# Mutating a minibinder against a DUF5655 domain-containing protein

The target is a DUF5655 domain-containing protein from Eubacteriales.

Target sequence: MDSDILFLWEGWPSALALYVQLEGRLLERYPGMQIRTTKTQVSFSNRYIFALASPPKRKKEDHLVVSFGLGYEKRSPRIFCAAEAARNRWTHHVAVRTPEELDAELFGWLDEAYAFSAAK

Starting binder: GMSLEQILTLLRSLQLFMSPEEAAEIQRRIMALAGREGARRLLDEYMDELERRGEVTAQTILEVLDDVEEFVRQ

Here is the predicted structure of the unmutated complex.
């Protein structure tokens, strides 16, 4: 396990386990995708960053946060926050608490974000 | 104008629309300017104006950083 990954997810063991599953699925799904780990998050990019994985804001919580960008606002009960960061540039944030939530719906949204990022 | 905290929050949102290299470079340059009092106030004003006009992009932020850095170098 890379030390940068262990440092980022320190204190969030359930989020780390979910992150490892997400990473494996994304590497399979998107050939040529780049992964970058920082002190606060992991970014996934083709030409541009299309998604992020991060720990929750609060130390008491232990879920994975998956974020992705689209040119429109996607609405879903699973999206706990969405914002127009710039004209026609919407961020979306999803809390993932169980492996079952890494599902076809979520990956469908990530496919949209991947395609949006590639087309720019 | 925008506070440093507001600028950083905006950048976290915008990175989803930048290359990893652009996002890292912009953050580094903003943090460097935040340590210089006069540069910080000018940055706050320019970023606030970009946001009001709906013109916040990687390119426009880089242009603001260029302008602020040139001004304070004088």

Every structure here is computed, and every effect comes from comparing predicted interfaces, not from measurement.

## S19->T

Binder loop residue S19 rests against target Y48. Is predicted binding preserved, improved or reduced following S19->T?

Improved, and this design becomes the incumbent, the best so far. Threonine keeps Y48 and also reaches target R47, probably helped by its extra methyl group.

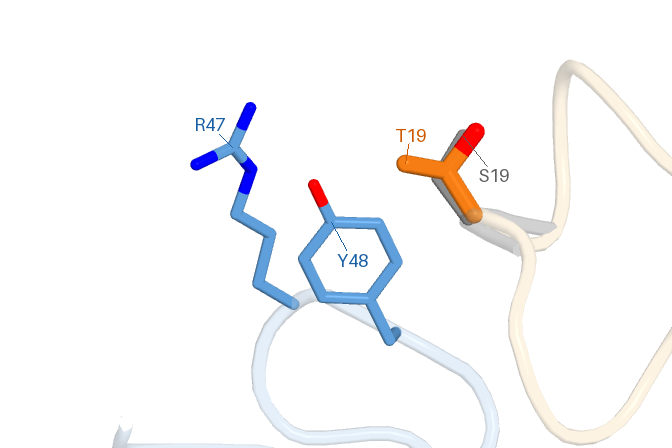
S19->T beside target R47 and Y48, with the old side chain gray, the new one orange and target residues blue. These views use one predicted model apiece and draw its polar contacts as dashes; the text goes by what most predictions agree on, which may be fewer bonds.

## T19->W

Binder T19 now lies against target R47 and Y48. Does predicted binding rise after T19->W?

No, it falls sharply, and the binder cannot be placed reliably. A site that suits threonine may lack room for an indole ring.

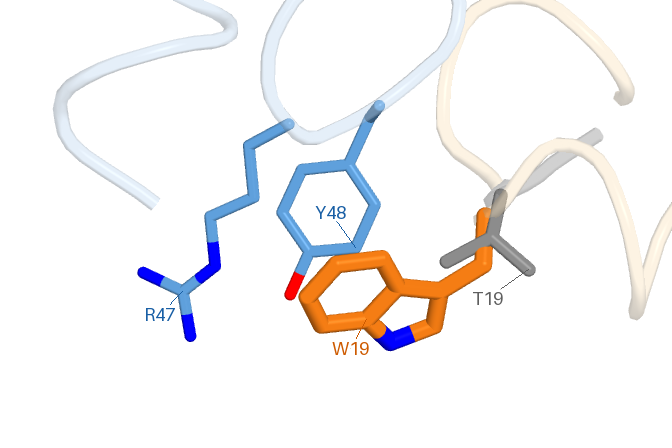
T19->W beside target R47 and Y48.

## F17->E

Binder loop residue F17 nestles among target G69, R89, W90, T91 and F116. Should F17->E be considered a gain-of-binding variant?

No, the predicted loss is large, and no dependable pose emerges. Despite the nearby arginine, a carboxylate is probably a poor substitute for a ring among aromatic neighbors.

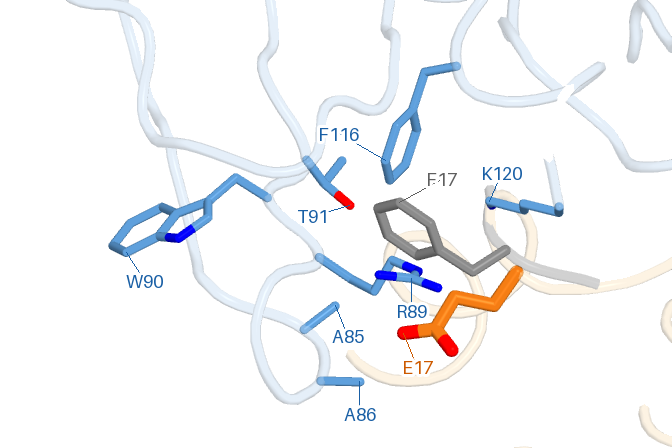
F17->E with target R89, W90, T91, F116 and their neighbors.

## R12->E and L16->D

Binder R12 has no lasting target contact, while loop residue L16 touches target A51, L52, S67, F68, G69 and T91. Do R12->E and L16->D preserve, improve or reduce predicted binding?

They greatly reduce it, leaving the pose uncertain. Burying aspartate on a largely nonpolar surface is the likelier cause, though neither mutation is tested alone.

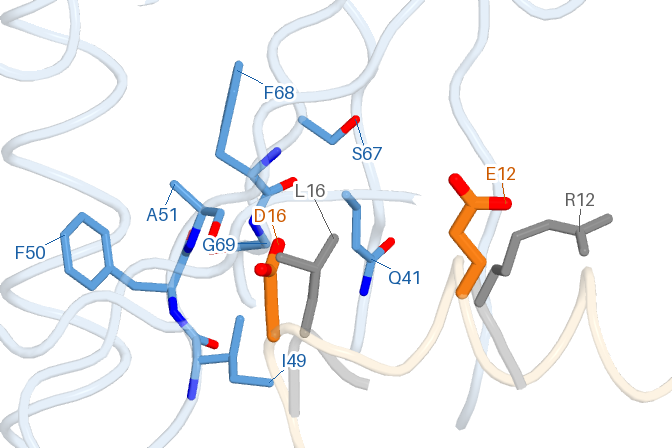
L16->D and R12->E overlaid on the earlier pose, near target A51, S67, F68 and G69.

## D44->S and V56->P

Binder D44, in the third helix, makes no persistent contact, and loop residue V56 grazes target A86. Does predicted binding rise after D44->S and V56->P?

Yes, it rises greatly, and both mutations enter the incumbent. S44 stays out of the interface, P56 settles against A86, and binder G54 gains a backbone-to-backbone hydrogen bond with target R87. Proline may hold the loop in a favorable shape, but a contribution from S44 cannot be excluded.

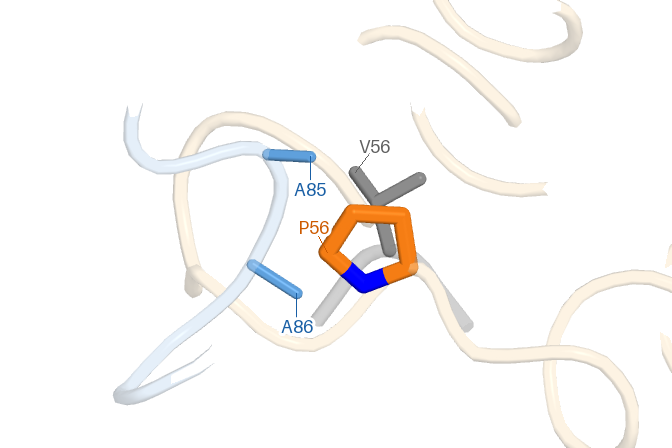
V56->P beside target A85 and A86.

## L14->P

Binder L14, in the first helix, leans on target A85. Is L14->P expected to gain binding?

No, it loses heavily, with no trustworthy placement. Proline lacks the amide hydrogen a helix uses, so it may distort this segment as well as remove leucine's packing.

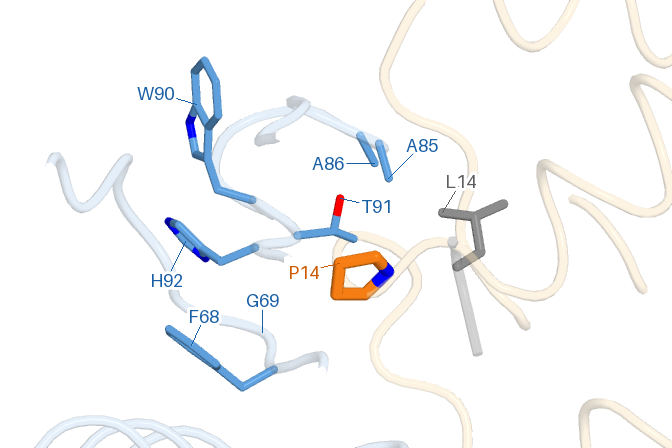
L14->P overlaid on the earlier pose, near target A85, A86, W90 and T91.

## R12->I and L16->V

In the incumbent, binder R12 brushes target L52, and L16 meets target A51, L52, S67, F68 and T91. Is predicted binding preserved, improved or reduced following R12->I and L16->V?

Improved, so both are carried forward. I12 still only brushes L52, while V16 trades S67 for target F50 and G69. Binder L10 gains target A85 and binder S13 forms a backbone hydrogen bond to T91, which binder F17 no longer touches. The shorter valine may let the loop seat better, although the pair shares the credit.

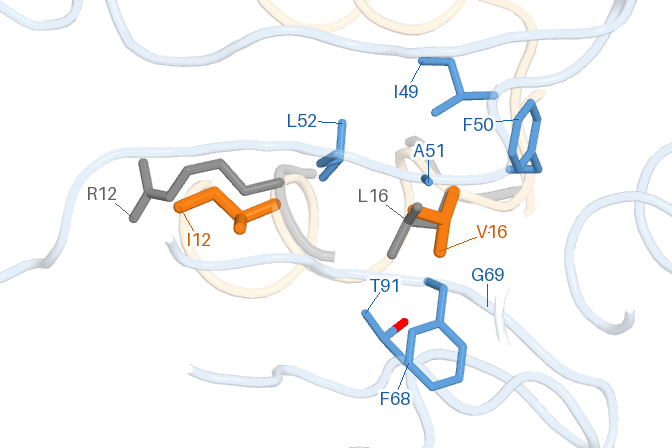
L16->V and R12->I with target F50, A51, L52, F68, G69 and T91.

## L10->W and T19->V

Binder L10 contacts target A85, and binder T19 contacts target R47 and Y48. Does predicted binding rise after L10->W and T19->V?

No, it drops steeply. W10 hydrogen-bonds to the backbone of A85, but V19 keeps only Y48. Binder V16 loses target A51, and binder R53 and G54 lose their backbone hydrogen bonds to target R87. Tryptophan's bulk may displace that second loop, or threonine's hydroxyl may be missed.

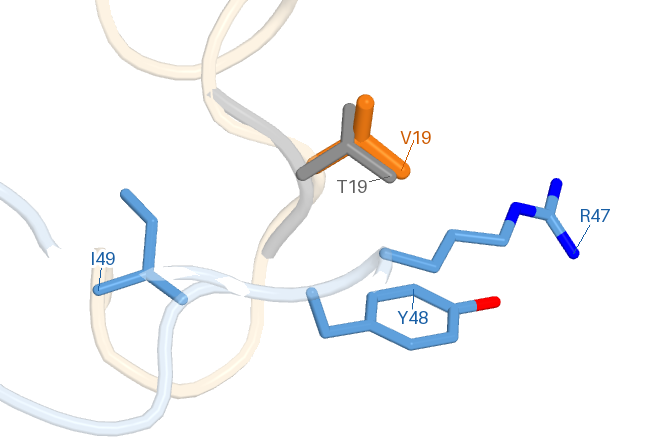
T19->V beside target R47, Y48 and I49.

## V16->I and M18->L

Binder V16 sits against target F50, A51, L52, F68, G69 and T91, while binder M18 pairs backbones with target I49. Should V16->I with M18->L count as a gain-of-binding variant?

No, it is predicted to bind far less well. L18 keeps the backbone bond, but I16 exchanges A51, G69 and T91 for I49 and S67, and binder R53 lets go of target R87. Since leucine also works at 16, shape may matter more than size, and L18 could share the blame.

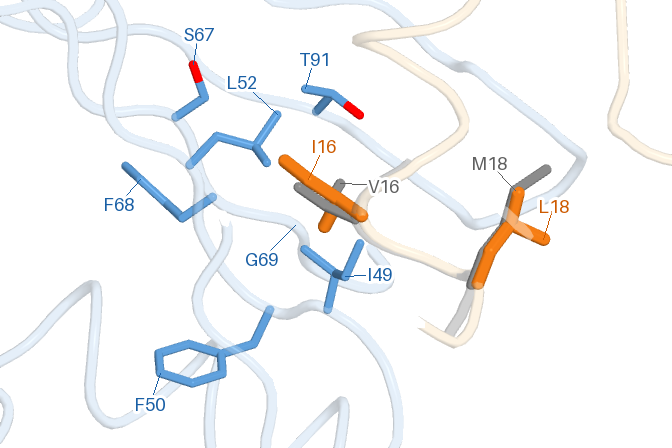
V16->I and M18->L with target I49, F50, L52, S67 and F68.

## L14->A

Binder L14 still covers target A85. Does L14->A preserve, improve or reduce predicted binding?

It reduces it severely. Alanine hardly reaches A85. Binder F17 picks up that contact, but binder L10, Q15 and V16 lose target A85, L52 and A51, respectively. Alanine suits helices, so the loss probably reflects leucine's missing nonpolar bulk.

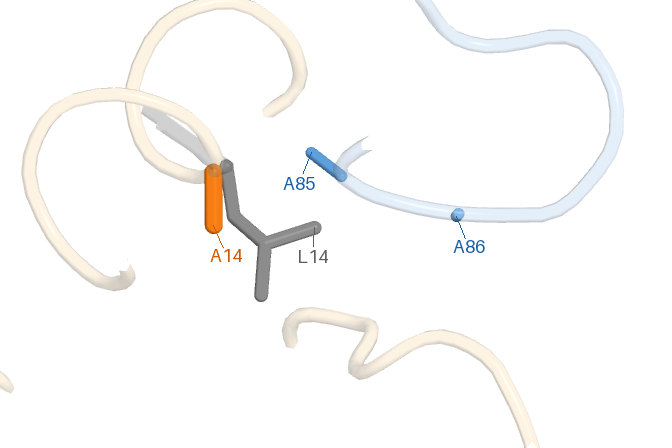
L14->A beside target A85 and A86.

## L10->I and P20->H

Binder L10 touches target A85, and P20, in the second helix, lies on target R36, S45 and I49. Does predicted binding rise after L10->I and P20->H?

No, it falls. I10 loses steady contact with the target, and H20 retains R36 and I49 but not S45. Either change in shape could loosen the fit.

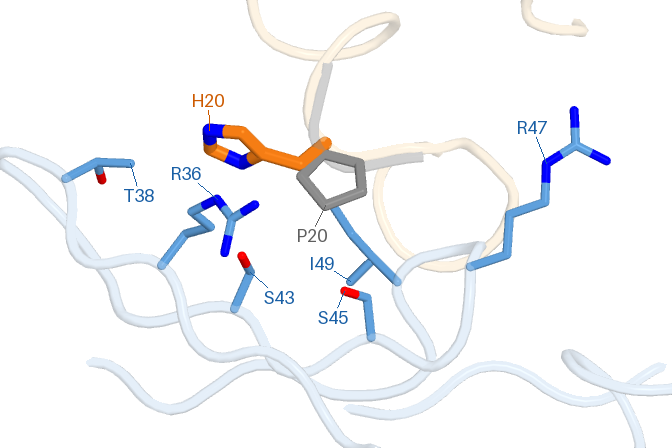
P20->H with target R36, S45, I49 and their neighbors.

## L10->A and G54->A

Binder L10 meets target A85, and binder G54 bonds backbone to backbone with target R87. Are L10->A and G54->A expected to gain binding?

No, they lose a great deal. Neither alanine holds a target contact, and binder R53 also loses its bond to R87. Glycine may permit a loop conformation that alanine resists, though shortening L10 could matter too.

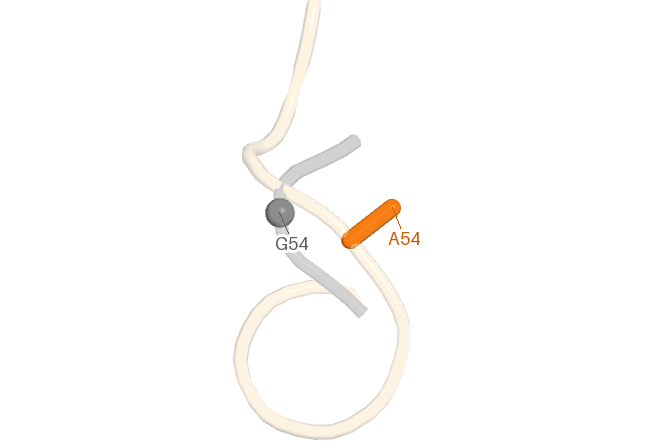
G54->A with the old binder overlaid on the new pose and no target residue near enough to draw.

## L14->E

Binder L14 offers target A85 a nonpolar surface. Is predicted binding preserved, improved or reduced following L14->E?

Greatly reduced, and the binder's position becomes unreliable. The methyl group of A85 offers a charge no partner, which fits the inference that position 14 needs hydrophobic packing.

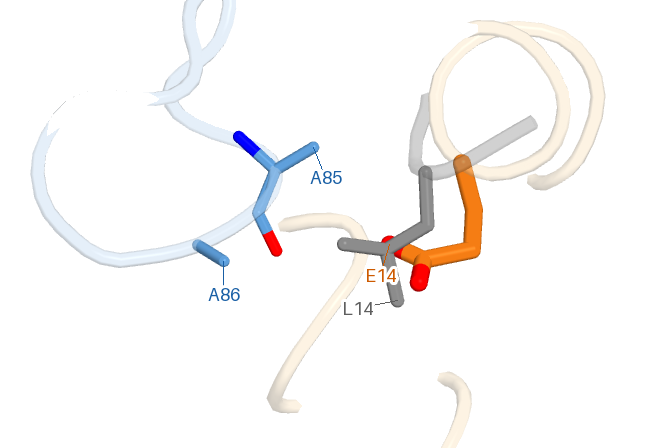
L14->E beside target A85 and A86.

## S13->D and F17->M

Binder S13 touches target T91 and makes a backbone hydrogen bond to it, while binder F17 contacts target G69, R89, W90 and F116. Does predicted binding rise after S13->D and F17->M?

No, it declines. D13 keeps T91 and adds a hydrogen bond to target H93. M17 leaves G69 and W90 for target S117 and K120, with backbone hydrogen bonds to K120 and target I49. Meanwhile, binder V16 loses target A51 and L52. The new bonds apparently fail to repay the lost packing.

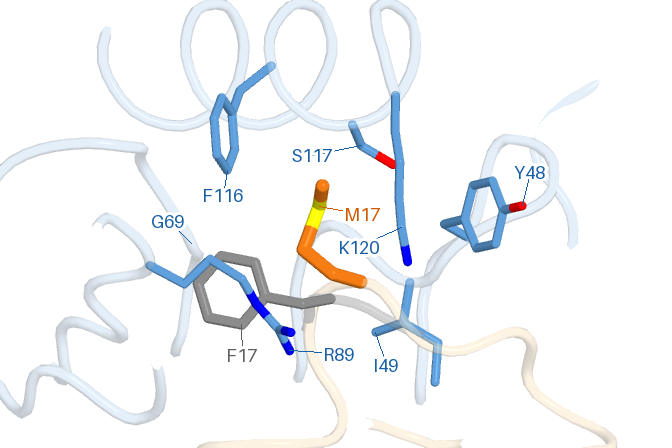
F17->M with target I49, R89, F116, S117 and K120.

## L14->F and F17->L

Binder L14 rests on target A85, and binder F17 on target G69, R89, W90 and F116. Should L14->F with F17->L be considered a gain-of-binding variant?

No, the computed loss is large. F14 keeps A85, but L17 shifts much as methionine does, away from G69 and W90. Binder V16 again loses target A51 and L52, and new hydrogen bonds from binder S13 and Q27 bring no rescue. The missing ring at 17 is a plausible cause, though F14 may contribute.

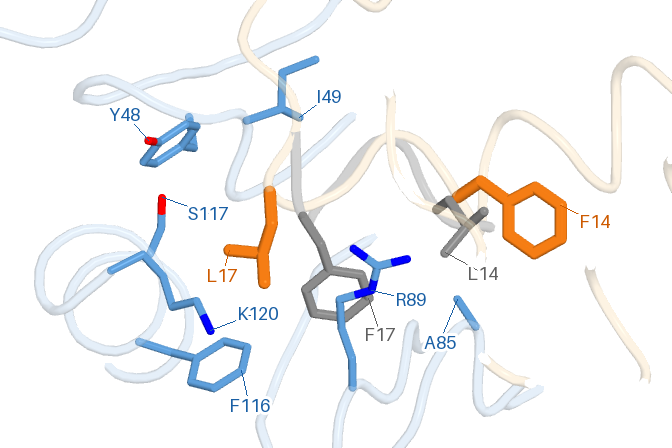
F17->L and L14->F with target A85, R89, F116, S117 and K120.

## F17->L and E55->L

Binder F17 occupies the site beside target W90, and binder E55 skims target R87. Do F17->L and E55->L preserve, improve or reduce predicted binding?

They reduce it sharply. L55 holds no contact, L17 again moves toward target S117 and K120, and binder V16 loses target A51 and F68. The same shift with different accompanying mutations suggests that phenylalanine keeps this loop seated.

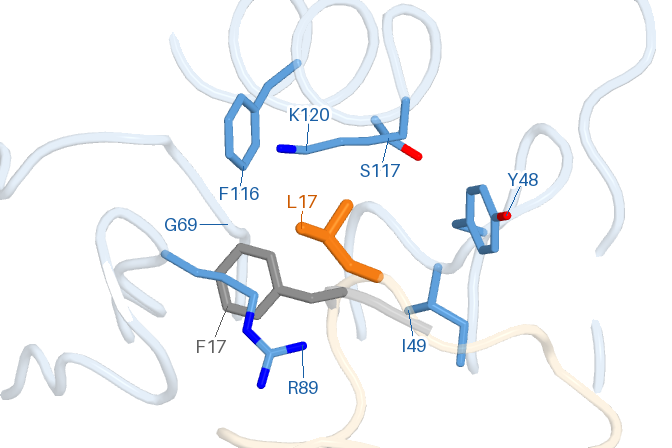
F17->L with target G69, R89, F116, S117 and K120.

## L14->M and T19->W

Binder L14 adjoins target A85, and binder T19 adjoins target R47 and Y48. Does predicted binding rise after L14->M and T19->W?

No, it plunges, and no credible pose is found. T19->W alone does the same in an earlier incumbent, so we learn little about methionine at 14.

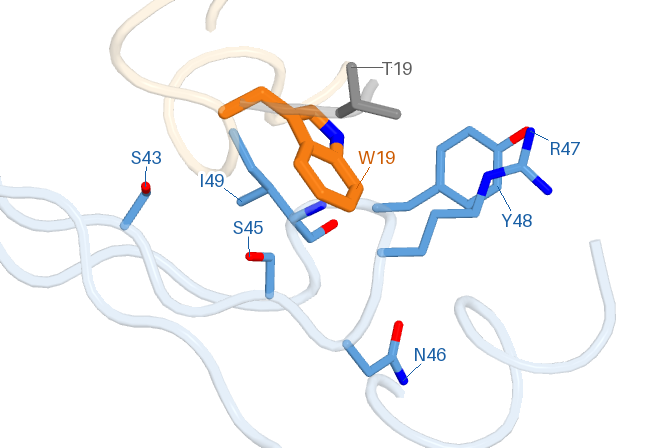
T19->W overlaid on the earlier pose, near target S45, R47, Y48 and I49.

## P56->V and R73->E

Binder P56 sits against target A86, while R73, in the binder's fourth helix, has no regular target contact. Are P56->V and R73->E expected to gain binding?

No, they lose binding. E73 remains out of contact, V56 only grazes A86, and binder R53 loses its bond to target R87. Because S44 is still present, this supports a role for proline in the earlier gain, although E73 clouds the comparison.

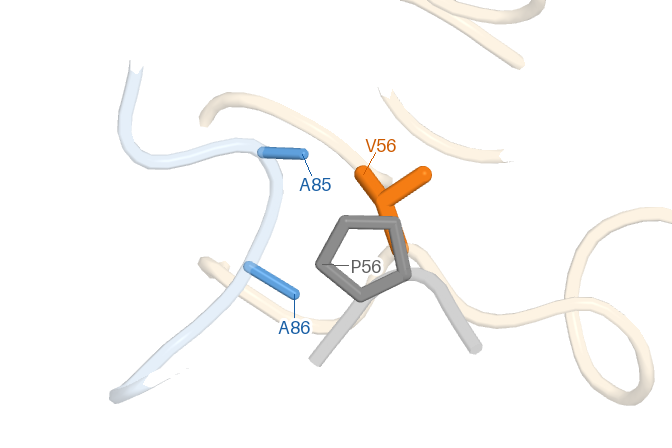
P56->V beside target A85 and A86.

## E55->R and P56->E

Binder E55 lightly touches target R87, and binder P56 contacts target A86. Is predicted binding preserved, improved or reduced following E55->R and P56->E?

Much reduced. R55 reaches target A85 and hydrogen-bonds to the backbones of target E84 and A85, but E56 makes only glancing contact with A86. Binder Q15 loses target L52, and binder V16 loses target A51 and F68. Without proline, the loop may position the binder less well, though the two mutations cannot be separated.

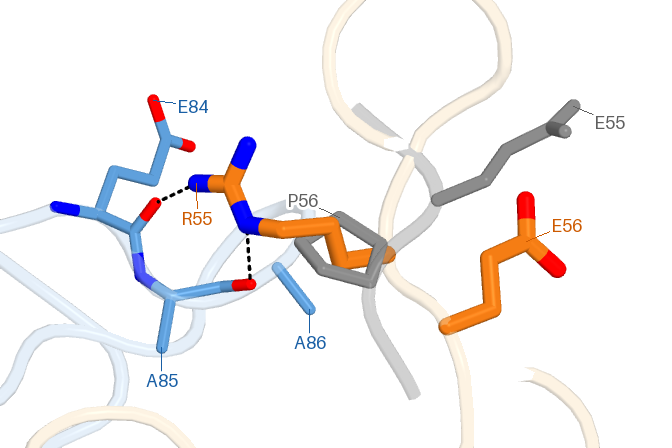
E55->R and P56->E near target E84, A85 and A86, with the old binder overlaid on the new pose.

## The best design and what the target wants

The overall best carries R12->I, L16->V, S19->T, D44->S and V56->P. Its interface is modelled with confidence, and it is predicted to bind far better than the start.

Final binder: GMSLEQILTLLISLQVFMTPEEAAEIQRRIMALAGREGARRLLSEYMDELERRGEPTAQTILEVLDDVEEFVRQ

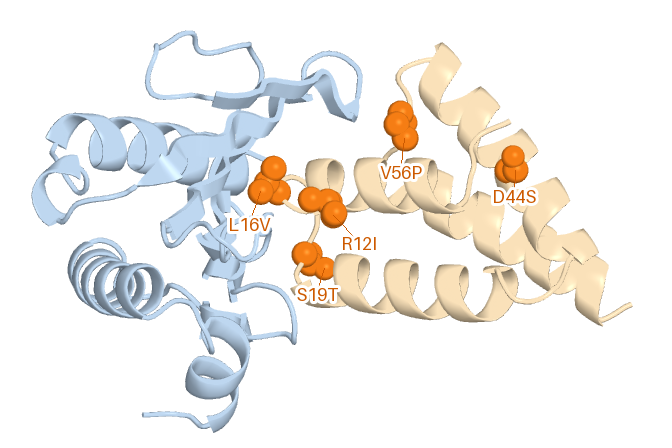
The final complex, with the target pale blue, the binder pale orange and the changed side chains as orange spheres.

The predictions favor a closely fitted, largely nonpolar stretch from binder position 10 to 20. Leucines at 10 and 14 cover target A85. Valine at 16 fits the strand surface around target F50, A51, L52 and F68, and phenylalanine at 17 lies by target W90 and F116. A small threonine at 19 meets target R47 and Y48, and proline at 20 meets target R36, S45 and I49. The evidence is firmest at 14, 17 and 19, where mutations are tested alone.

Polar contacts frame this core: binder S13 with target T91, binder Q15 with target Q41, the backbone of binder M18 with target I49, and a salt bridge from binder E21 to target R36. At the second patch, the predictions favor binder G54 and P56, with backbone hydrogen bonds from R53 and G54 to target R87 and the proline against target A86.

They disfavor acidic residues at 14, 17 and probably 16, alanine or proline at 14, tryptophan at 19, and variants that gain peripheral hydrogen bonds while giving up central packing.